Shaping a minibinder against an archaeal protein adenylyltransferase

Our starting design is a helical minibinder of 94 residues, set against a protein adenylyltransferase from Archaea.

Target sequence: MDEKLQLSEEIKNKIISILVRHGIKKILVFGSYARNEATPHSDLDLIVEFPEGSTLLDHIGIEFELSEILNMKIDLLSQNGISPYIKDKIMKEAIVIYG

Starting binder: MDERKQLERLIEFLKRRKKRYKKKGLDSSPFKKLIRPLTKFAEAGAEDFLEEAAGITVDGDDDELLKNLANIAIETYTRTHGFRRFRRRRRRAR

This is the structural model for those sequences.
């Protein structure tokens, strides 16, 4: 049975620092990290509300910046872009880590 | 070359969304249908596609995003990769 991982304060602070630099004011975690089921192979699943006027390429660039700096697989969702078919399920488990 | 790398990042972004839809039991086929032609763009096609895609904002949901990307991909492919074959097919079918 694999040991479950928690999101360290060091990693949280790096996430906050990077995303706040891009104008993001609220950050949520969902998925395995939010459910305390994360393993070393788990993606880190994040939800943010991008500043008005943010583009798809901004979104993708920020996701890859996070992945490179944290050396983790990052899945960054825009709160406005979440499919309505899955939004309720995701938001019920999401945990605010900033804002 | 930078454009090719940026297109690969977009493709990876779409693959992650597709994986999430599949994991939730949702229809992931629209992502597959978009990803497949994007992986076949030549460098010139990648540059043209990304120039148009740069205007897409994150205001819409996944359905709107996929629709916009598909329209741009079809236009770009026709213009840069399939224009001759598309034109040839139409003229033969007159």
């Amino acid at each position: 049975m694999d040991e479950k991982l928690q999101l360290s304060e060091e990693i949280k602070n790096k996430i906050i620092s990077i995303l706040v630099r891009h104008g993001i004011k609220k950050i949520l975690v969902f998925g395995s990290y939010a459910r305390n089921e994360a393993t070393p192979h788990s993606d880190l699943d994040l939800i943010v509300e991008f500043p008005e006027g943010s583009t798809l390429l901004d979104h993708i660039g920020i996701e890859f910046e996070l992945s490179e700096i944290l050396n983790m697989k990052i899945d960054l969702l825009s709160q406005n872009g979440i499919s309505p078919y899955i939004k309720d399920k995701i938001m019920k488990e999401a945990i605010v880590i900033y804002g | 070359m930078d454009e090719r790398k940026q297109l690969e990042r977009l493709i990876e972004f779409l693959k992650r969304r597709k994986k999430r839809y599949k994991k939730k039991g949702l229809d992931s086929s629209p992502f597959k249908k978009l990803i497949r032609p994007l992986t076949k763009f030549a460098e010139a096609g990648a540059e043209d596609f990304l120039e148009e895609a740069a205007g897409i904002t994150v205001d819409g949901d996944d359905d709107e995003l996929l629709k916009n990307l598909a329209n741009i991909a079809i236009e770009t492919y026709t213009r840069t990769h399939g224009f001759r074959r598309f034109r040839r097919r139409r003229r033969r079918a007159r």

The binder lays its first helix across the target helix that carries L56, H59, I60 and F64, and on toward the target's D75, L77 and I86. A binder loop pairs its backbone with target S54 and L56, while the fourth helix also rests on target L56.

Nothing here is measured in a lab: both the structures and the effect of each swap are computed predictions. Every variant is built on the best design so far, the template, and compared with it. Residues are the binder's unless assigned to the target.

We begin with K24Y+L50I. K24, in the first helix, leans on target I86, and L50, in the third, only brushes target L57. The pair is predicted to stabilize the complex greatly and becomes the template. Y24 reaches both I86 and I90 on the target, while I50 stays peripheral. A ring covering this hydrophobic patch is the likelier explanation, though the swaps are not separated.

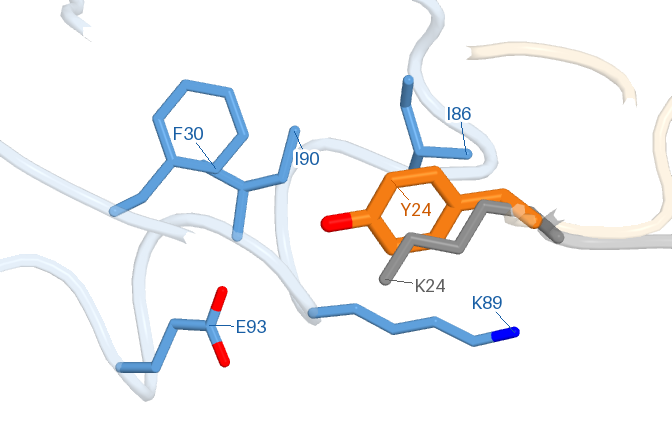
K24Y beside target I86 and I90, with the old side chain gray, the new one orange and target residues blue. The close-ups each come from a single predicted structure, whose polar contacts are dashed; the text goes by what most predictions agree on, which may be fewer bonds.

F13R changes a first-helix ring that nestles against target L56, H59 and I60. It is predicted to be severely damaging, and no reliable binding arrangement emerges. Presumably this largely nonpolar site cannot accommodate a charge in place of the ring.

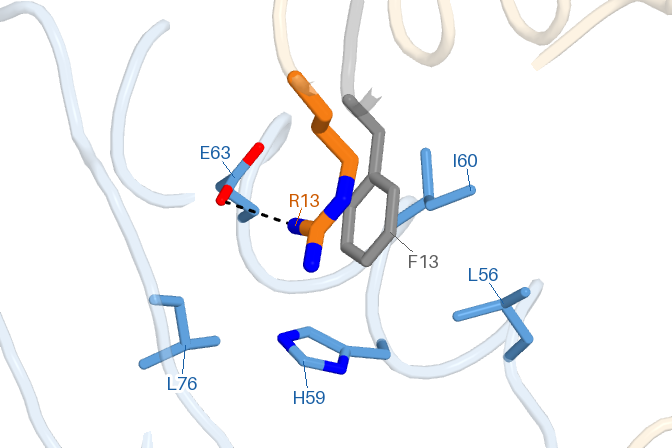
F13R with target L56, H59, I60 and E63.

In R17I+R20E+L65V, R17 lies loosely by target H59, L76 and L77. R20 touches target F30 and forms salt bridges with target D45 and D75, and L65, in the fourth helix, rests on target L56. The prediction is strong destabilization, with no dependable placement. A glutamate facing aspartates is a natural suspect, though not isolated.

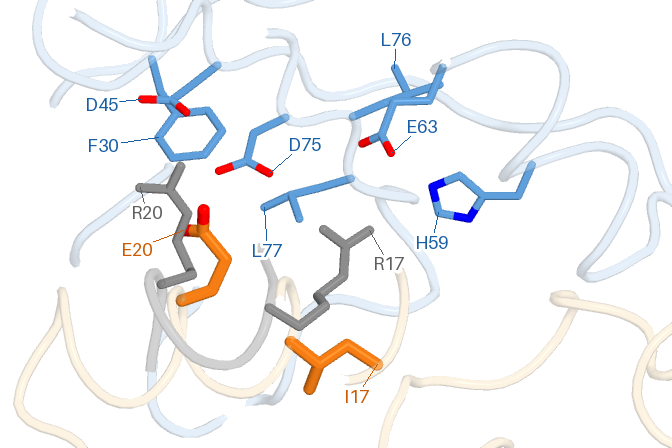
R20E and R17I near target D45, H59, D75 and L77.

L10F+Y24W+L26K alters L10, which sits on target I60, Y24, on target I86 and I90, and loop residue L26, also on target I86. Together they are predicted to be very damaging. The model cannot dock this binder convincingly, so crowding by larger rings and a lysine on a greasy patch remain guesses.

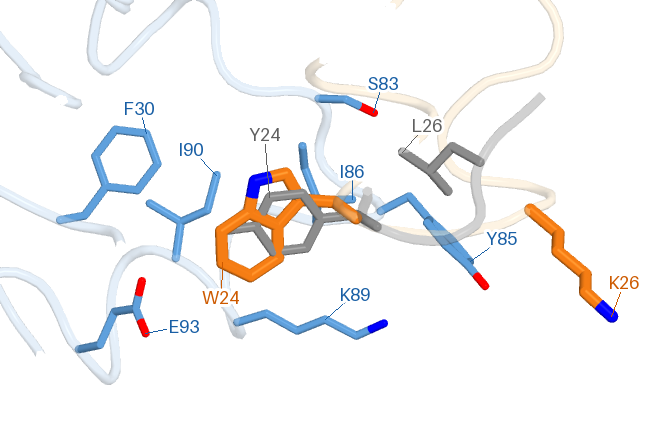
Y24W and L26K near target Y85, I86 and I90.

With L10V+R16N+L65V, we change the leucines on target I60 and L56, along with R16, which hydrogen-bonds to the backbone of target I74. This is predicted to be tolerated, with no real change, so the template stays. Both valines keep their partners, while N16 only grazes the target. Smaller aliphatic groups apparently suffice, which points to positions 17 and 20 in the earlier variant containing L65V.

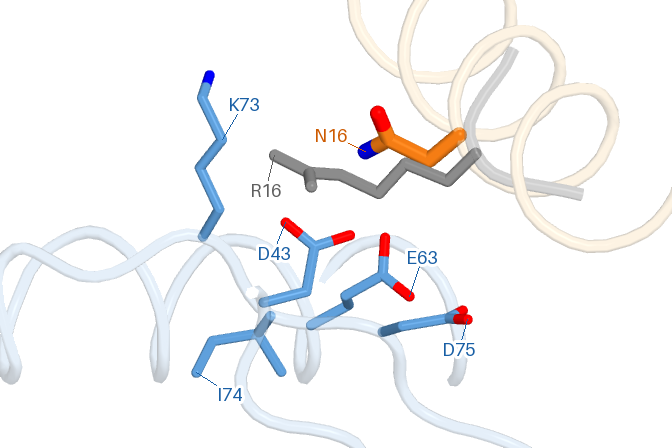
R16N with target E63, I74 and D75.

R16K+R17M+T57Q takes R16, with its bond to target I74, its neighbor R17, and T57, a loop residue skimming target S54 through L56. The combination is predicted to destabilize the complex heavily, leaving its geometry uncertain. Since position 16 has just accepted asparagine, suspicion leans toward the other swaps.

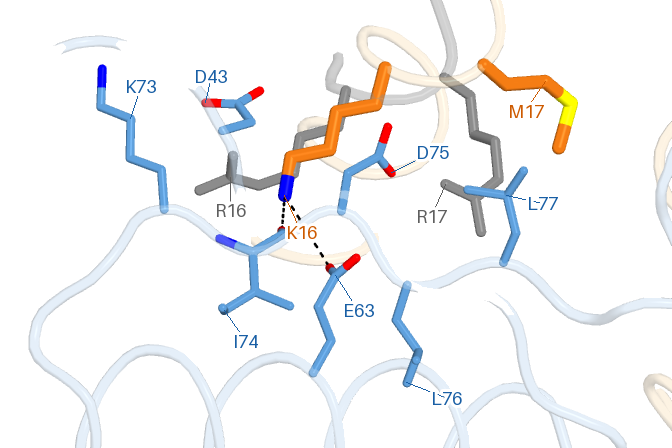
R16K and R17M near target E63, I74, D75 and L77.

Next is F13L+R20K+D62L. F13 covers target L56, H59 and I60, R20 bridges the target's aspartates, and D62, in the fourth helix, just reaches target G81. The predicted damage is large. K20 keeps the salt bridges but trades target F30 for L77, and L62 settles on target G81. L13 retains only target H59, suggesting that leucine underfills the ring's site.

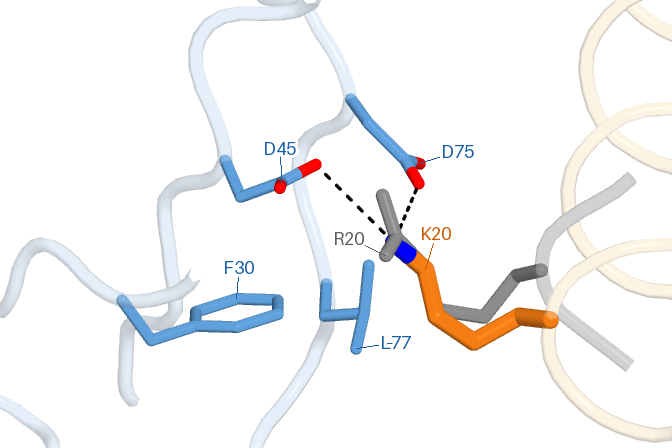
R20K with target F30, D45, D75 and L77.

R17H+G60N+L65F involves R17, near target H59 and L77, loop residue G60, near target G81, and L65, on target L56. It is predicted to destabilize the complex sharply. H17 and N60 make only glancing contact. F65 keeps target L56, but F13 loses target L56 and I60, perhaps because the added bulk shifts the binder.

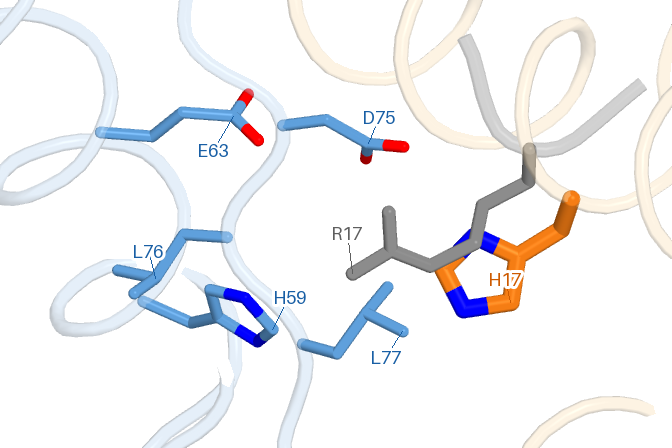
R17H with target H59, E63, D75 and L77.

K23S replaces a first-helix lysine lying near the like charge of target R35. The predicted effect is neutral, and the template stands. S23 has no lasting contact, so any repulsion at this edge was probably minor.

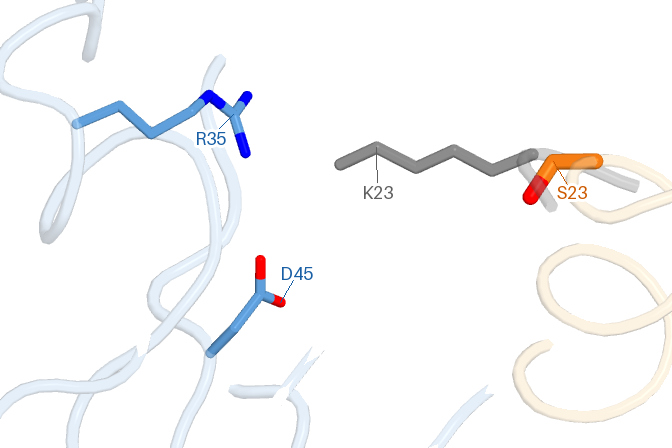
K23S with target R35 and D45.

L69W swaps a fourth-helix leucine that presses on target L56. This is predicted to be highly damaging, and no trustworthy complex forms. Tryptophan is likely too large for the space around that target leucine.

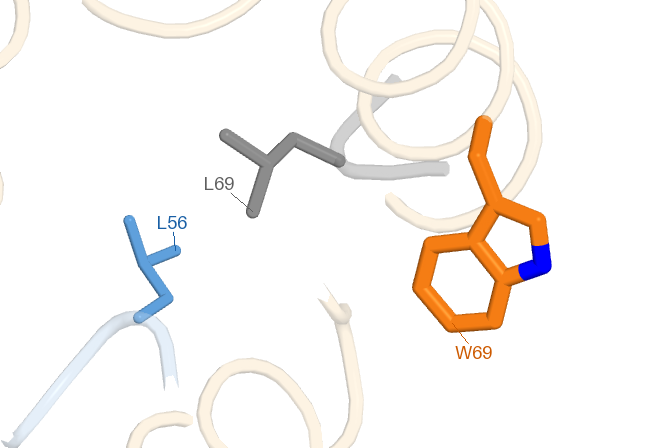
L69W by target L56, with the variant laid onto the earlier design's pose.

In L26V+I56P+L65M, L26 touches target I86, while L65 and loop residue I56 both touch target L56, I56 also through a backbone hydrogen bond. Predicted stability falls a long way. Yet V26 adds target Y85, P56 keeps the backbone bond and M65 keeps its partner. The side-chain packing at 56 goes, and R16 loses target I74, but the contacts hardly explain so large a drop.

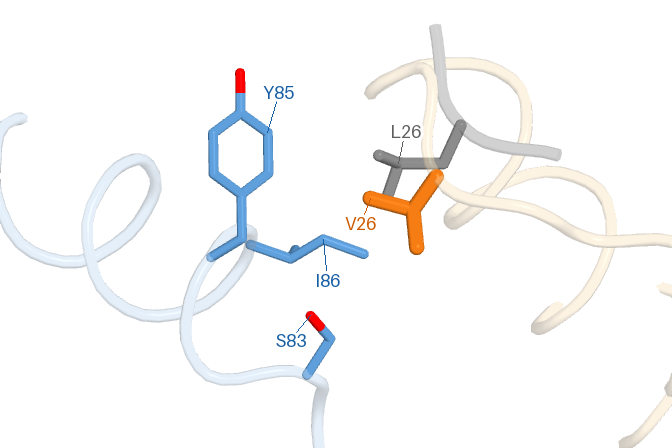
L26V with target S83, Y85 and I86.

F13Y+D61T+D62E changes the ring on target L56, H59 and I60, plus loop residue D61, which rests on target G81, and D62 beside it. The set is predicted to be advantageous and becomes the template. Y13 adds a hydrogen bond to target H59, T61 makes only light contact, and E62 both packs and pairs its backbone with target G81. R17 also gains a salt bridge to target E63. Any of these could contribute.

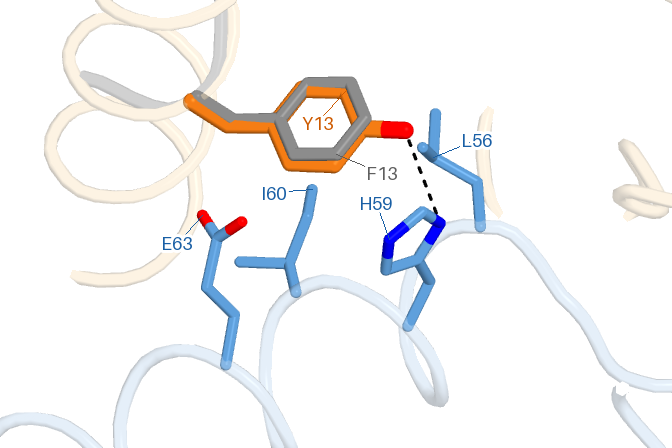
F13Y with target L56, H59, I60 and E63.

R16M+T61W replaces the arginine bonded to target I74 and the threonine hovering by target N80 through I82. It is predicted to destabilize the complex. M16 lies against target D43, I74 and D75, and W61 finds target P84, but E62 stops packing on target G81. The new contacts apparently do not repay what is lost.

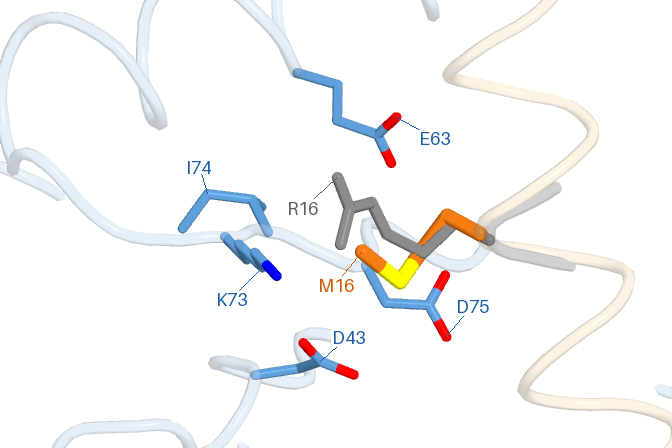
R16M with target D43, I74 and D75.

Now consider V58I+T61E+L69F. Loop residue V58 tucks against target F50, S54, L56 and H59, T61 is marginal, and L69 meets target L56. The variant is predicted to be strongly damaging. I58 adds target T55, E61 stays marginal and F69 keeps target L56, but L65 loses that leucine and K19 loses a salt bridge to target D43. As with L69W, crowding is plausible.

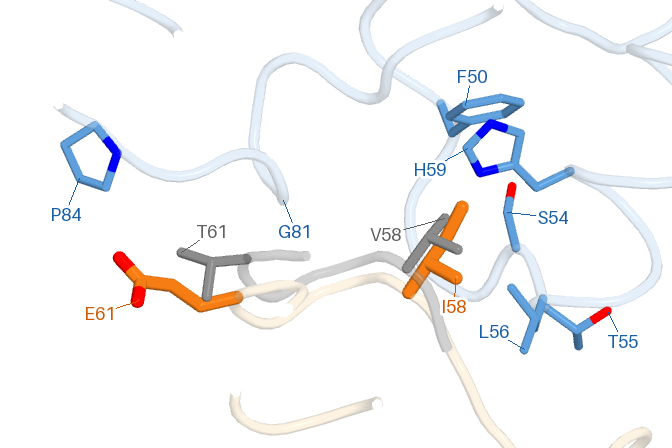
V58I and T61E near target F50, S54, H59, G81 and P84.

Y21D+A54W+L69W alters Y21, which brushes target S83, third-helix A54, on target L57, and L69, on target L56. Severe destabilization is predicted, with no credible docking. L69W did that alone, so we learn little about its companions.

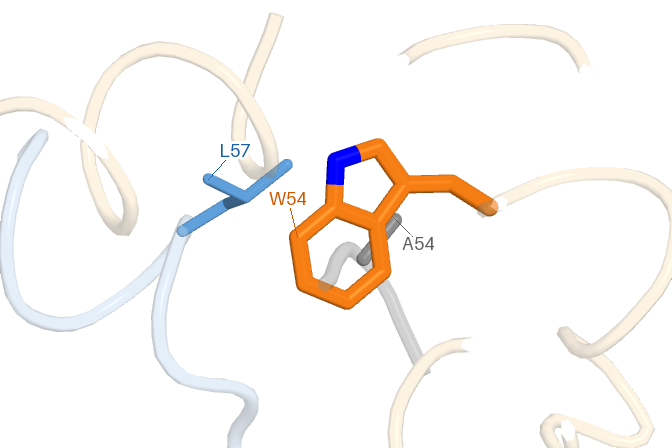
A54W by target L57, with the variant laid onto the earlier design's pose.

Y24M exchanges the ring that now lies on target I86, K89 and I90. It is predicted to be damaging. M24 still reaches both isoleucines but not the lysine, and the hydrogen bonds from Y13 and R17 to target H59 disappear. A broad, rigid ring probably seats the helix better than a flexible chain.

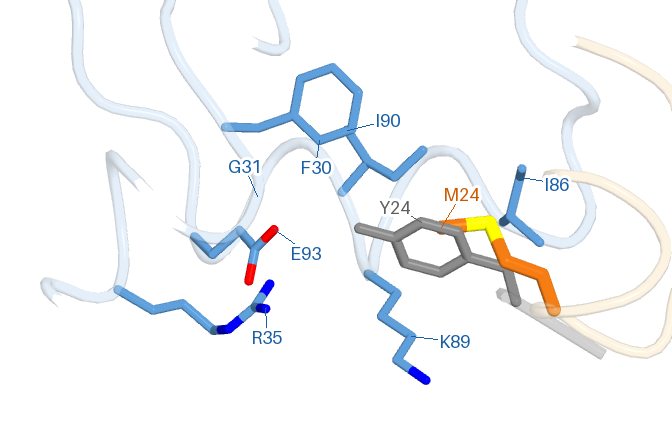
Y24M with target I86, K89, I90 and E93.

R9K+R16K changes first-helix arginines that contact target F64 and I74, respectively. The pair is predicted to destabilize the complex. K9 adds target I60, and K16 keeps the backbone bond while bridging to target E63. However, the bonds to target H59 and K19's bridge to target D43 vanish, so the cost may be indirect.

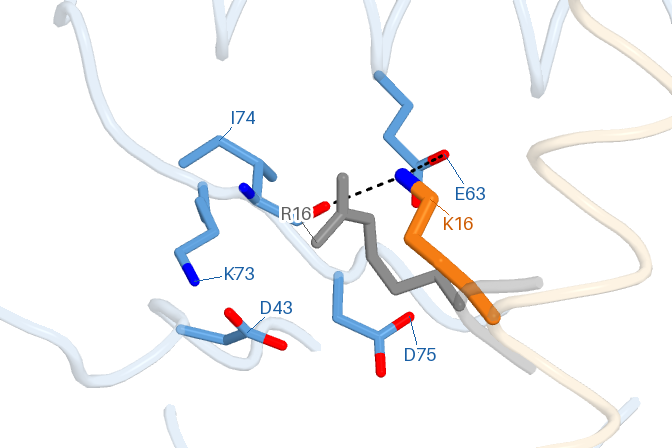
R16K with target D43, E63 and I74.

Y13F removes the hydroxyl from the ring that packs on target L56, H59 and I60 and hydrogen-bonds to that histidine. This is predicted to stabilize the complex, giving a new template. F13 extends its packing to target E63, R9 bridges to target E68, and E62 reaches target L77. The site seems to prefer a plain ring, so the earlier gain probably came from D61T, D62E or both.

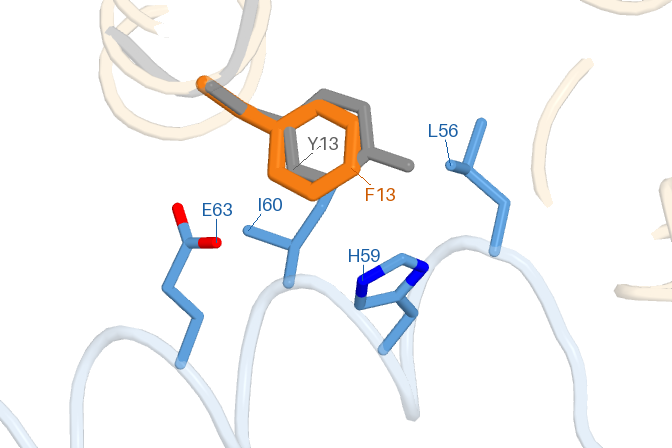
Y13F with target L56, H59, I60 and E63.

E12A+F13Y changes E12, which lies on target F64, and F13, on target L56, H59, I60 and E63. The predicted result is very damaging, so we keep the template. A12 loses hold of the target, Y13 gives up target E63, and the bridges from R9 and K19 break. The drop exceeds the gap between tyrosine and phenylalanine alone, suggesting that E12 contributes too.

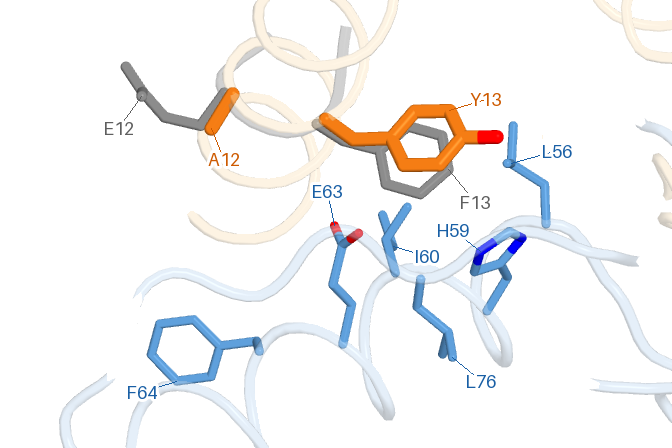
F13Y and E12A near target H59, I60, E63 and F64.

The best design overall therefore carries K24Y+L50I+D61T+D62E, with phenylalanine back at 13. Its modelled interface is confident, and it is predicted to form a much more stable complex than the starting design.

Final binder: MDERKQLERLIEFLKRRKKRYKKYGLDSSPFKKLIRPLTKFAEAGAEDFIEEAAGITVDGTEDELLKNLANIAIETYTRTHGFRRFRRRRRRAR

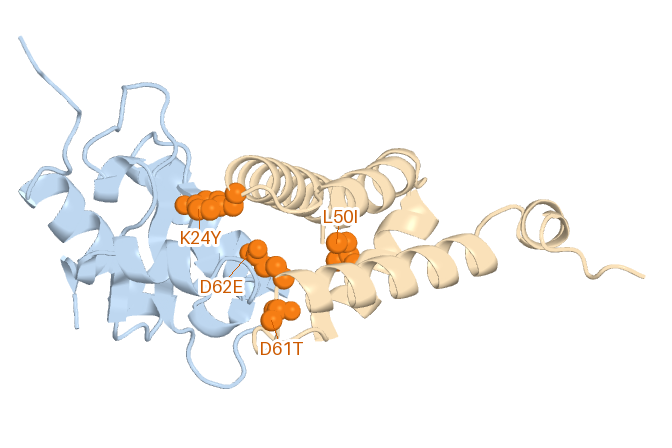
The whole final complex, target pale blue and binder pale orange, with side chains that differ from the start as orange spheres.

So what does this target want? The predictions favor aromatic anchors on the first helix: phenylalanine at 13, against target L56, H59 and I60, and tyrosine at 24, over target F30, I86 and I90, where it also hydrogen-bonds to target E93. Between them, they favor positive side chains, with R16, R17, K19 and R20 meeting the target's acidic D43, E63 and D75. R9 and E12 are worth keeping on target F64.

Around target L56, the predictions favor modest aliphatic side chains at 56, 58, 65 and 69, with the loop's backbone pairing intact. Threonine at 61 and glutamate at 62 are favored as a pair near target G81. Positions 10, 16 and 65 accept smaller residues, and 23 accepts serine. The clearest things to avoid are arginine at 13, tryptophan at 69 and trading the ring at 24 for methionine. On less direct evidence, avoid an acid at 20, replacing R17, or adding bulk at 65.